The chemical problem at this site is how to cover a shallow, mostly nonpolar helical face while also satisfying the polar groups around it. The target is a Roadblock/LAMTOR2 domain-containing protein from Nitrososphaerota. Its helical residues A54, A58, G61 and V62 offer small or absent side chains, while nearby sit an aromatic Y51, an acidic E50 and a loop running from P34 to P38.

Target sequence: MADIQTPSPELQSLLEEVIRVSRGSVEVAIVSKPDGTPVAQVNASSVGAEYLGAAISAISGVVSSILEVMHIGDYRRIVVELDGKRYLFIFQYRGDVVALITKLNPNLGFVNLLLDLYFKEEETIEEL

The starting design, our first baseline, is a 63-residue minibinder that meets this surface with two helices: MSKENKEKVKRLKEAIDELEFLIKKAREYFGGRNKELLEKIEKVLNKVINGVKKRIKEYKKEN

Predicted structure:
């Protein structure tokens, strides 16, 4: 019988690589399904990932709902400046919700570059 | 149920309480003002609540 969490080795490896390449700029990373089920995490703990997965999926879904009603499209990145100048990044990747938590006072340009390199959006190309 | 699973269940129950509270606040703020938005928010939060409830049930079965 599979565990309650269905791990994704590909997503787990991706998060581990991002953490490693960030050289400490990204401290916590998680991916969850839209229903809040965590499928990969680094440095969040098994217990912490349960709560954080639910939280980021709720945030993502509510923001998407607001934007849909406003007819603005969907978000690309949600960036929350936390107390002490740490940042929470939330974004979508292949239908899942990804969150990263940074160190204190990170270089945001570098973090955004990492996201551009490692979480490239692979949209279906039914071009306009 | 293992000590770790008991802690996971406790945290997940707390998440449900917080999500239900958010639904209550959304009803307070958007009820009568933007019913379409309220319905979308409720759908999203209930989807997460249901996912959490499923994980609670599964952790209790693992003993």
């Amino acid at each position: 019988m599979a565990d309650i969490q269905t791990p994704s080795p590909e997503l787990q490896s991706l998060l581990e690589e991002v953490i490693r390449v960030s050289r400490g700029s990204v401290e916590v990373a998680i991916v969850s399904k839209p229903d809040g089920t965590p499928v990969a995490q680094v440095n969040a703990s098994s217990v912490g990932a349960e709560y954080l997965g639910a939280a980021i999926s709720a945030i993502s879904g509510v923001v998407s709902s607001i934007l849909e009603v406003m007819h603005i499209g969907d978000y690309r990145r949600i960036v929350v400046e936390l107390d002490g100048k740490r940042y929470l990044f939330i974004f979508q990747y292949r239908g899942d919700v990804v969150a990263l938590i940074t160190k204190l006072n990170p270089n945001l340009g570098f973090v955004n570059l990492l996201l551009d390199l490692y979480f490239k959006e692979e949209e279906t190309i039914e071009e306009l | 149920m293992s000590k770790e699973n008991k802690e996971k269940v406790k945290r997940l129950k707390e998440a449900i309480d917080e999500l239900e509270f958010l639904i209550k606040k959304a009803r307070e703020y958007f009820g009568g003002r933007n019913k379409e938005l309220l319905e979308k928010i409720e759908k999203v939060l209930n989807k997460v609540i249901n996912g959490v409830k499923k994980r609670i049930k599964e952790y209790k079965k693992e003993n």

Nothing here is measured in a lab: the structures are predicted, and each effect is called from how the model rates the interface.

The first mutant changes R to L at position 11, L to F at position 37 and V to N at position 48. Originally these touch, respectively, the target's Y51; its S65, I66 and V69; and its D35, A54 and S57. The predicted effect is strongly negative, with no reliable placement of the binder. Burying a polar asparagine could be costly, but the three mutations cannot be separated.

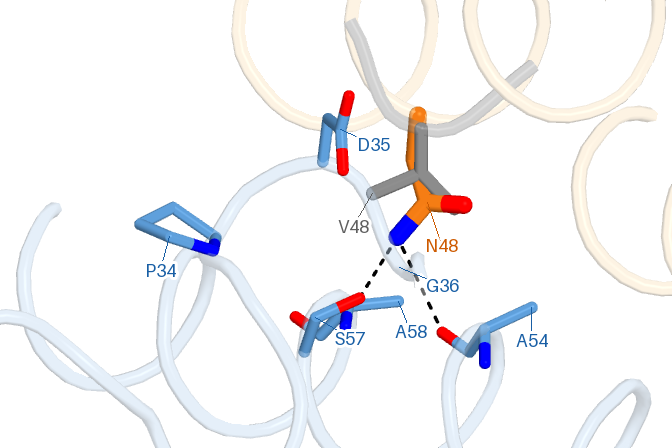
V to N at position 48 near target D35, A54 and S57, with the old side chain gray, the new one orange and target residues blue. In every panel, a dashed line is a polar contact in that particular model; a bond that most other predictions lack is treated as absent in the text.

Next comes R to H at position 55. The arginine hydrogen-bonds to target T37 and the G36 backbone, lies against T37 and P38, and forms a salt bridge with E50. This mutant scores far below the baseline and has no trustworthy pose. Histidine, shorter and mostly uncharged, probably cannot span the loop and the acid.

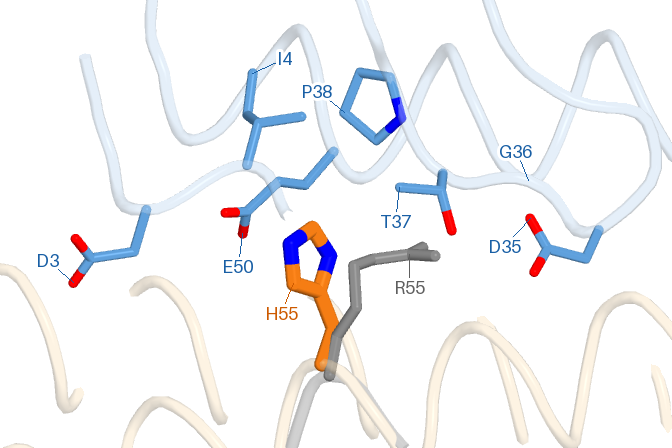
R to H at position 55, with target G36, T37, P38 and E50.

Another mutant combines E to H at position 7, L to F at position 45 and Y to Q at position 59. E7 rests on target V47, L45 on target A58 and V62, and Y59 on target I4 and E50, hydrogen-bonding to the latter. The effect is sharply negative, and the model cannot settle on a complex. Crowding at 45 and loss of the ring at 59 are both plausible causes.

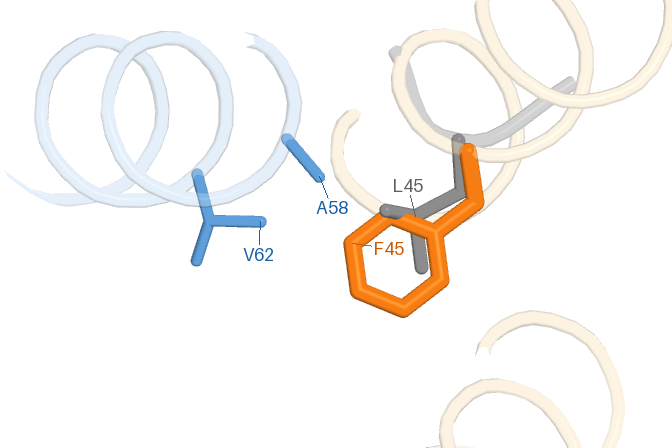
L to F at position 45, facing target A58 and V62.

Now take E to N at position 4, N to V at position 34 and R to Y at position 55. E4 hydrogen-bonds to target S46, N34 grazes target V69, and R55 links the target's loop to E50. The combination lands far below the baseline, without a dependable pose. Tyrosine cannot form the salt bridge, though the other mutations may contribute.

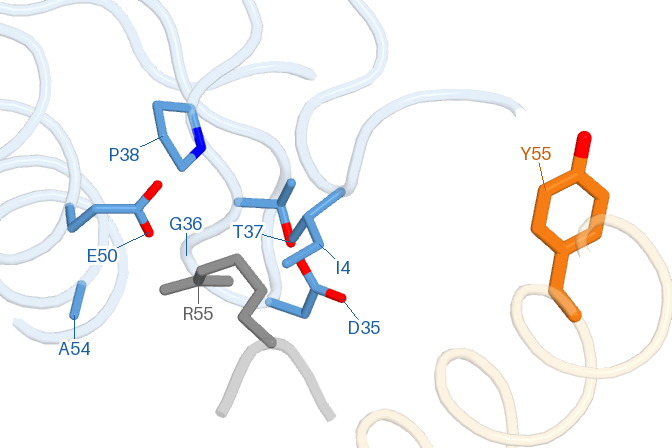
R to Y at position 55, overlaid on the baseline pose near target G36, T37 and E50.

E to K at position 58 reverses the charge of a residue leaning on target I4. The predicted effect is neutral, and the baseline stays. Lysine makes no lasting contact, so this peripheral one seems dispensable.

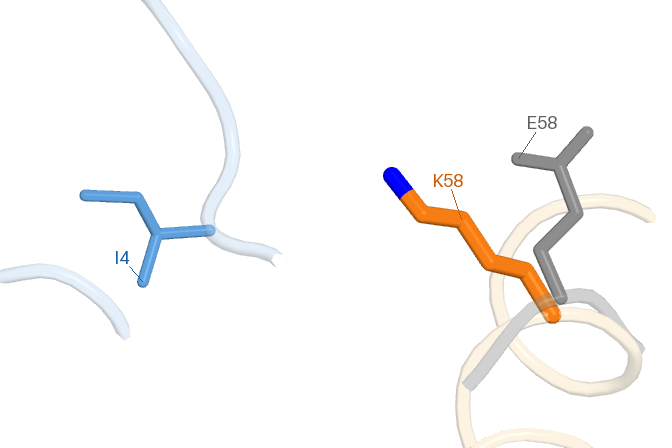
E to K at position 58, beside target I4.

The next mutant has E to D at position 36, V to A at position 52 and R to G at position 55. E36 sits against target V69, V52 brushes target A54, and R55 holds its polar network. It scores far below the baseline, and its docking is uncertain. Glycine removes the whole arginine side chain and tends to weaken helices, making it a reasonable suspect.

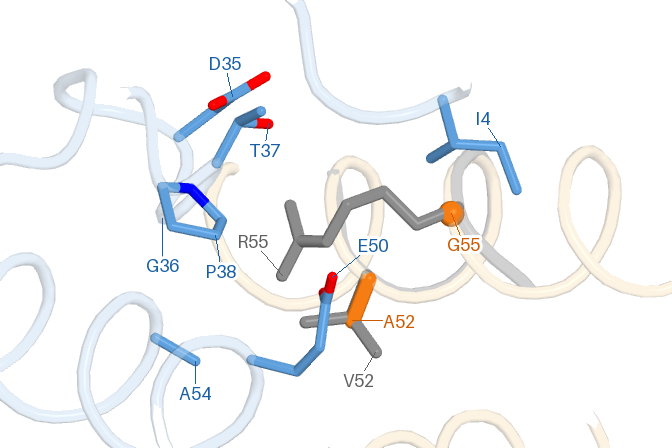
R to G at position 55 and V to A at position 52, overlaid on the baseline pose near target T37, E50 and A54.

E to R at position 7 alters a contact with target V47. The mutant comes out about level and is not kept. Arginine still touches V47, presumably because either side chain can offer its carbon stem. Binder R55 loses its hydrogen bonds to G36 and T37 in this model, so those bonds alone may not explain its importance.

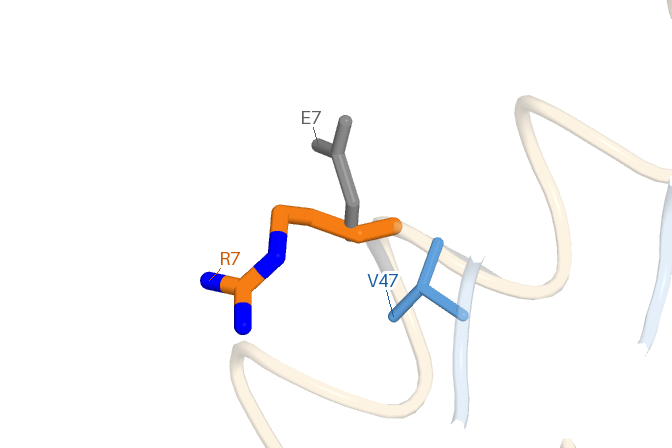
E to R at position 7, against target V47.

Consider E to P at position 4, L to F at position 37 and E to Q at position 58. The originals contact target S46, the S65/I66/V69 patch and I4, respectively. The predicted effect is heavily negative, leaving no credible pose. Proline can disrupt a helix and phenylalanine may overfill the patch, but neither is tested alone.

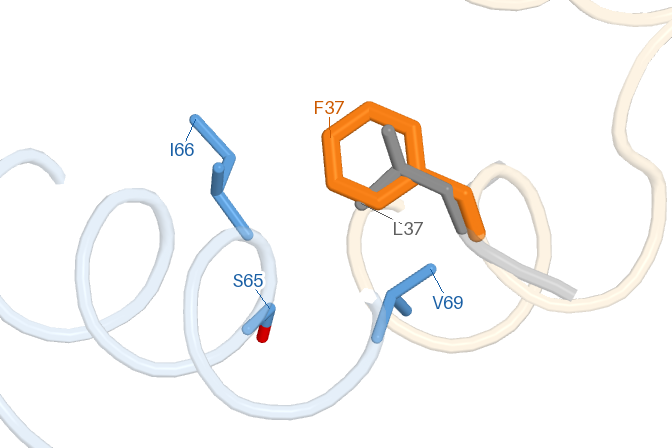
L to F at position 37, with target S65, I66 and V69.

V to F at position 48 enlarges the residue nestled against target D35, A54 and S57. It falls far below the baseline, and the binder is no longer placed with confidence. The space probably suits a compact nonpolar group, with no room for a ring.

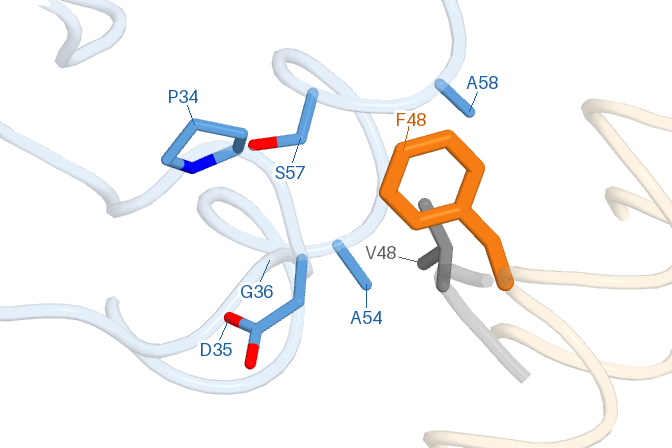
V to F at position 48, among target D35, A54 and S57.

Then come R to Q at position 11, E to K at position 14 and E to K at position 42. R11 lies on target Y51, while neither glutamate has a steady partner. The predicted effect is positive, and this mutant becomes the baseline. Q11 only skims target V47 and Y51, K14 now rests on Y51, and K42 makes no regular contact. Lysine's long chain may suit the ring, and the added positive charge may suit an acidic target, but the credit belongs to the set.

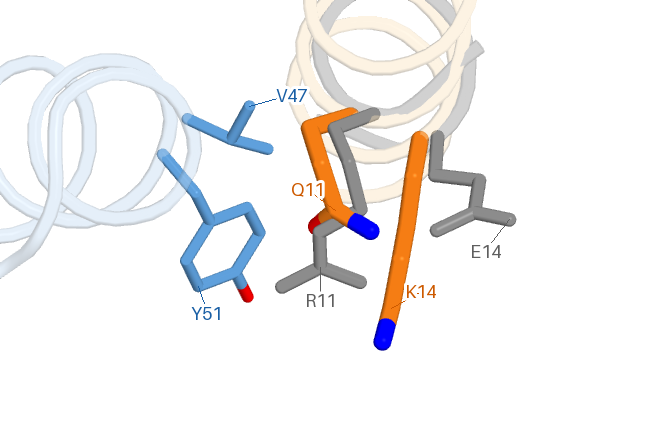
R to Q at position 11 and E to K at position 14, near target V47 and Y51.

On that background, a mutant carries E to L at position 4, V to L at position 48 and E to K at position 62. E4 hydrogen-bonds to target S46, V48 fits against target D35, A54 and S57, and E62 has no steady contact here. The result is far below the baseline. L4 merely brushes S46 and V47, L48 trades A54 for A58, and K62 stays unengaged. Binder Q11 gains contact with V47, but K8 loses its bond to S46 and L45 leaves A58 and V62. The longer leucine at 48 may be prying the helix away.

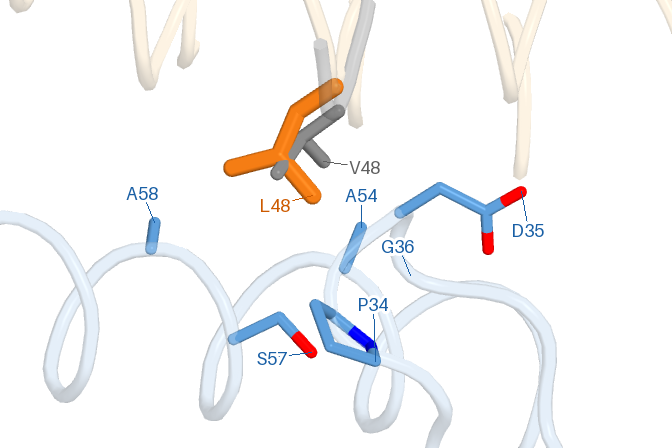
V to L at position 48, with target D35, A54, S57 and A58.

A to W at position 15 replaces a methyl group touching target Y51. The effect is strongly negative, and no convincing complex emerges. The helix probably passes too close to Y51 to admit tryptophan.

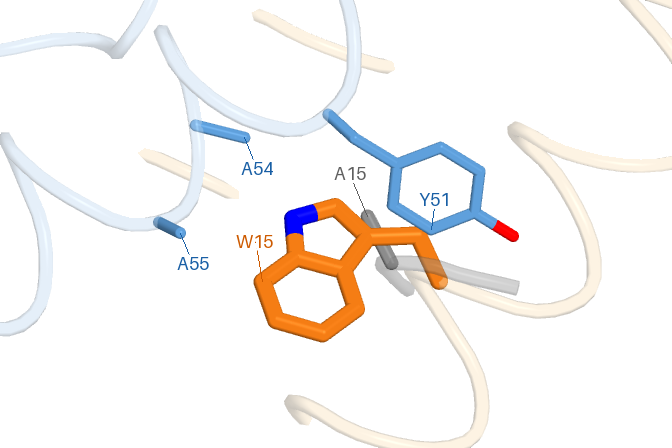
A to W at position 15, beside target Y51, A54 and A55.

V to A at position 52 trims a residue that only grazes target D35 and A54. This scores above the baseline and is carried forward. Alanine has no steady target contact, so contacts do not explain the gain; its greater helix propensity might. The result also points away from this mutation as the culprit in the earlier mutant with glycine at 55.

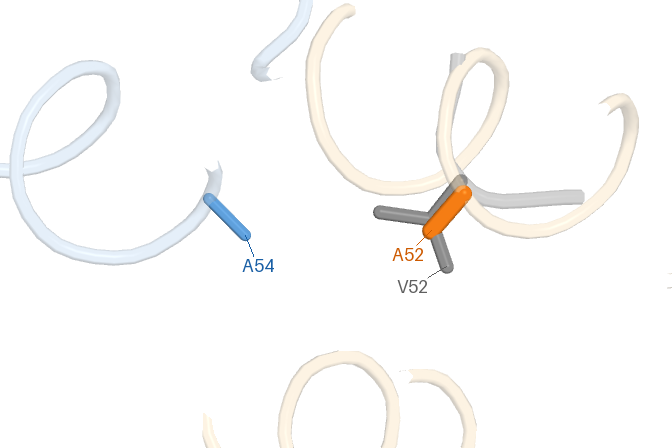
V to A at position 52, near target A54.

Y to I at position 59 replaces the ring that covers target I4 and hydrogen-bonds to E50. The predicted effect is negative. Isoleucine hardly reaches E50, and binder R55 stops packing against T37. Tyrosine's reach and hydroxyl both seem useful here.

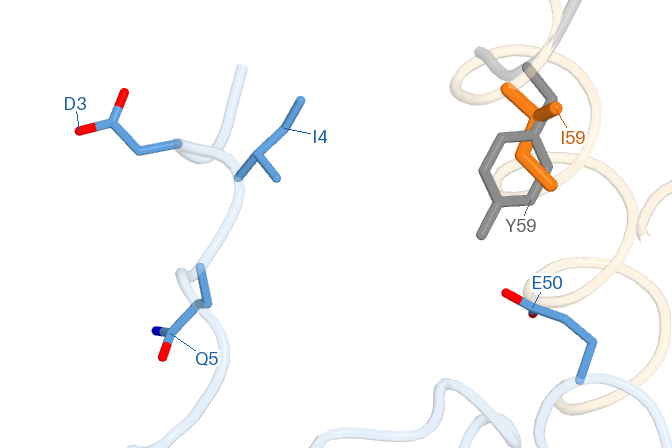
Y to I at position 59, with target I4 and E50.

E to Q at position 36 removes a charge next to target V69. The score is essentially unchanged, so the baseline stands. Glutamine keeps the contact, which apparently does not depend on charge.

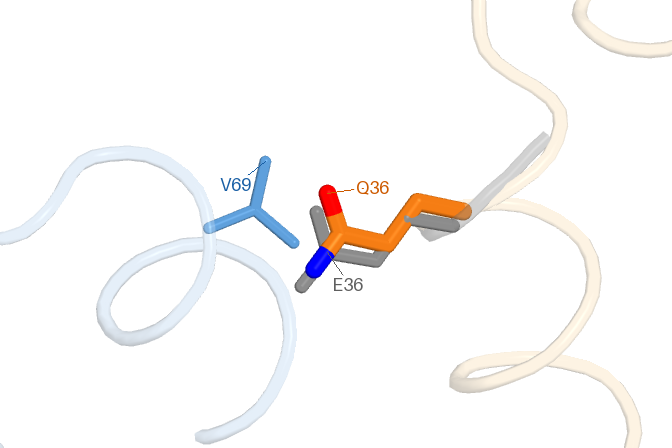
E to Q at position 36, against target V69.

R to F at position 55 puts a nonpolar ring where arginine joins target G36, T37, P38 and E50. This mutant scores far below the baseline, with its pose unresolved. Like histidine, tyrosine and glycine, phenylalanine lacks the long, positively charged side chain this spot seems to need.

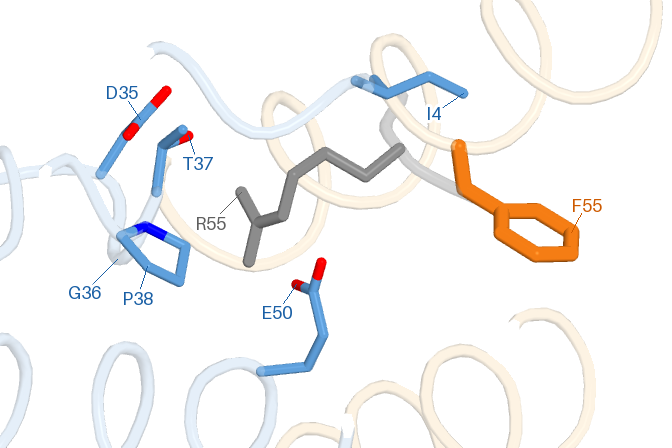
R to F at position 55, overlaid on the baseline pose near target G36, T37, P38 and E50.

Another mutant brings S to A at position 2, E to R at position 58 and Y to G at position 59. Of these, only Y59 steadily touches the target, at I4 and E50. The predicted effect is large and negative. A2 and G59 make no lasting contact, and R58 just brushes target D3 and Q5. Losing the tyrosine is the likeliest cause, given the isoleucine result.

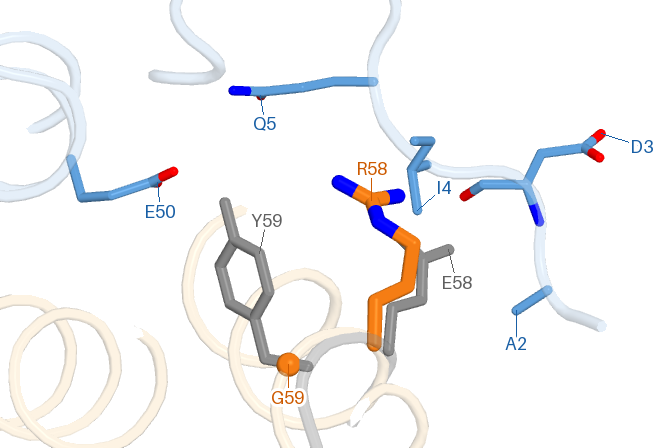
Y to G at position 59 and E to R at position 58, near target D3, I4, Q5 and E50.

The best design overall keeps R to Q at position 11, E to K at positions 14 and 42, and V to A at position 52. It scores far above the start, with a confidently predicted interface.

Final sequence: MSKENKEKVKQLKKAIDELEFLIKKAREYFGGRNKELLEKIKKVLNKVINGAKKRIKEYKKEN

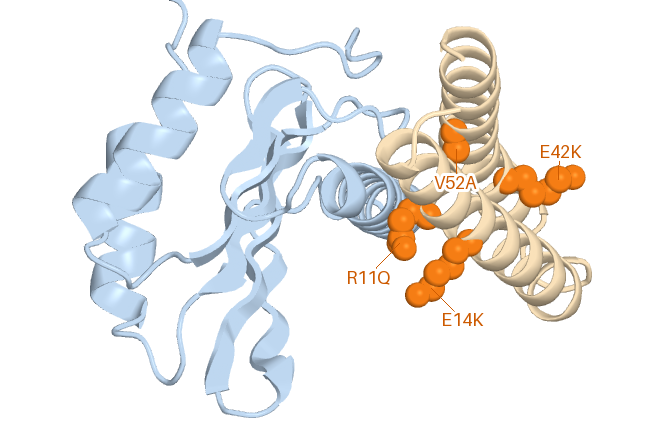
The final complex, with the target pale blue, the binder pale orange and the changed side chains as orange spheres.

For this target, the predictions favor arginine at binder position 55, between the target's loop and E50, and tyrosine at 59, reaching the same acid and I4. They favor compact nonpolar residues where the fit looks close: valine at 48 against target A54 and S57, and alanine at 15 against Y51. Binder L37, I41, V44 and L45 cover the rest of the helical face, though none is tested alone. Alanine is preferred to valine at 52, and Q11, K14 and K42 are favored as a group. Positions 7, 36 and 58 tolerate the charge changes tried singly. Avoid adding bulk at 15 or 48 and giving up R55 or Y59, and be wary of phenylalanine at 37 or 45.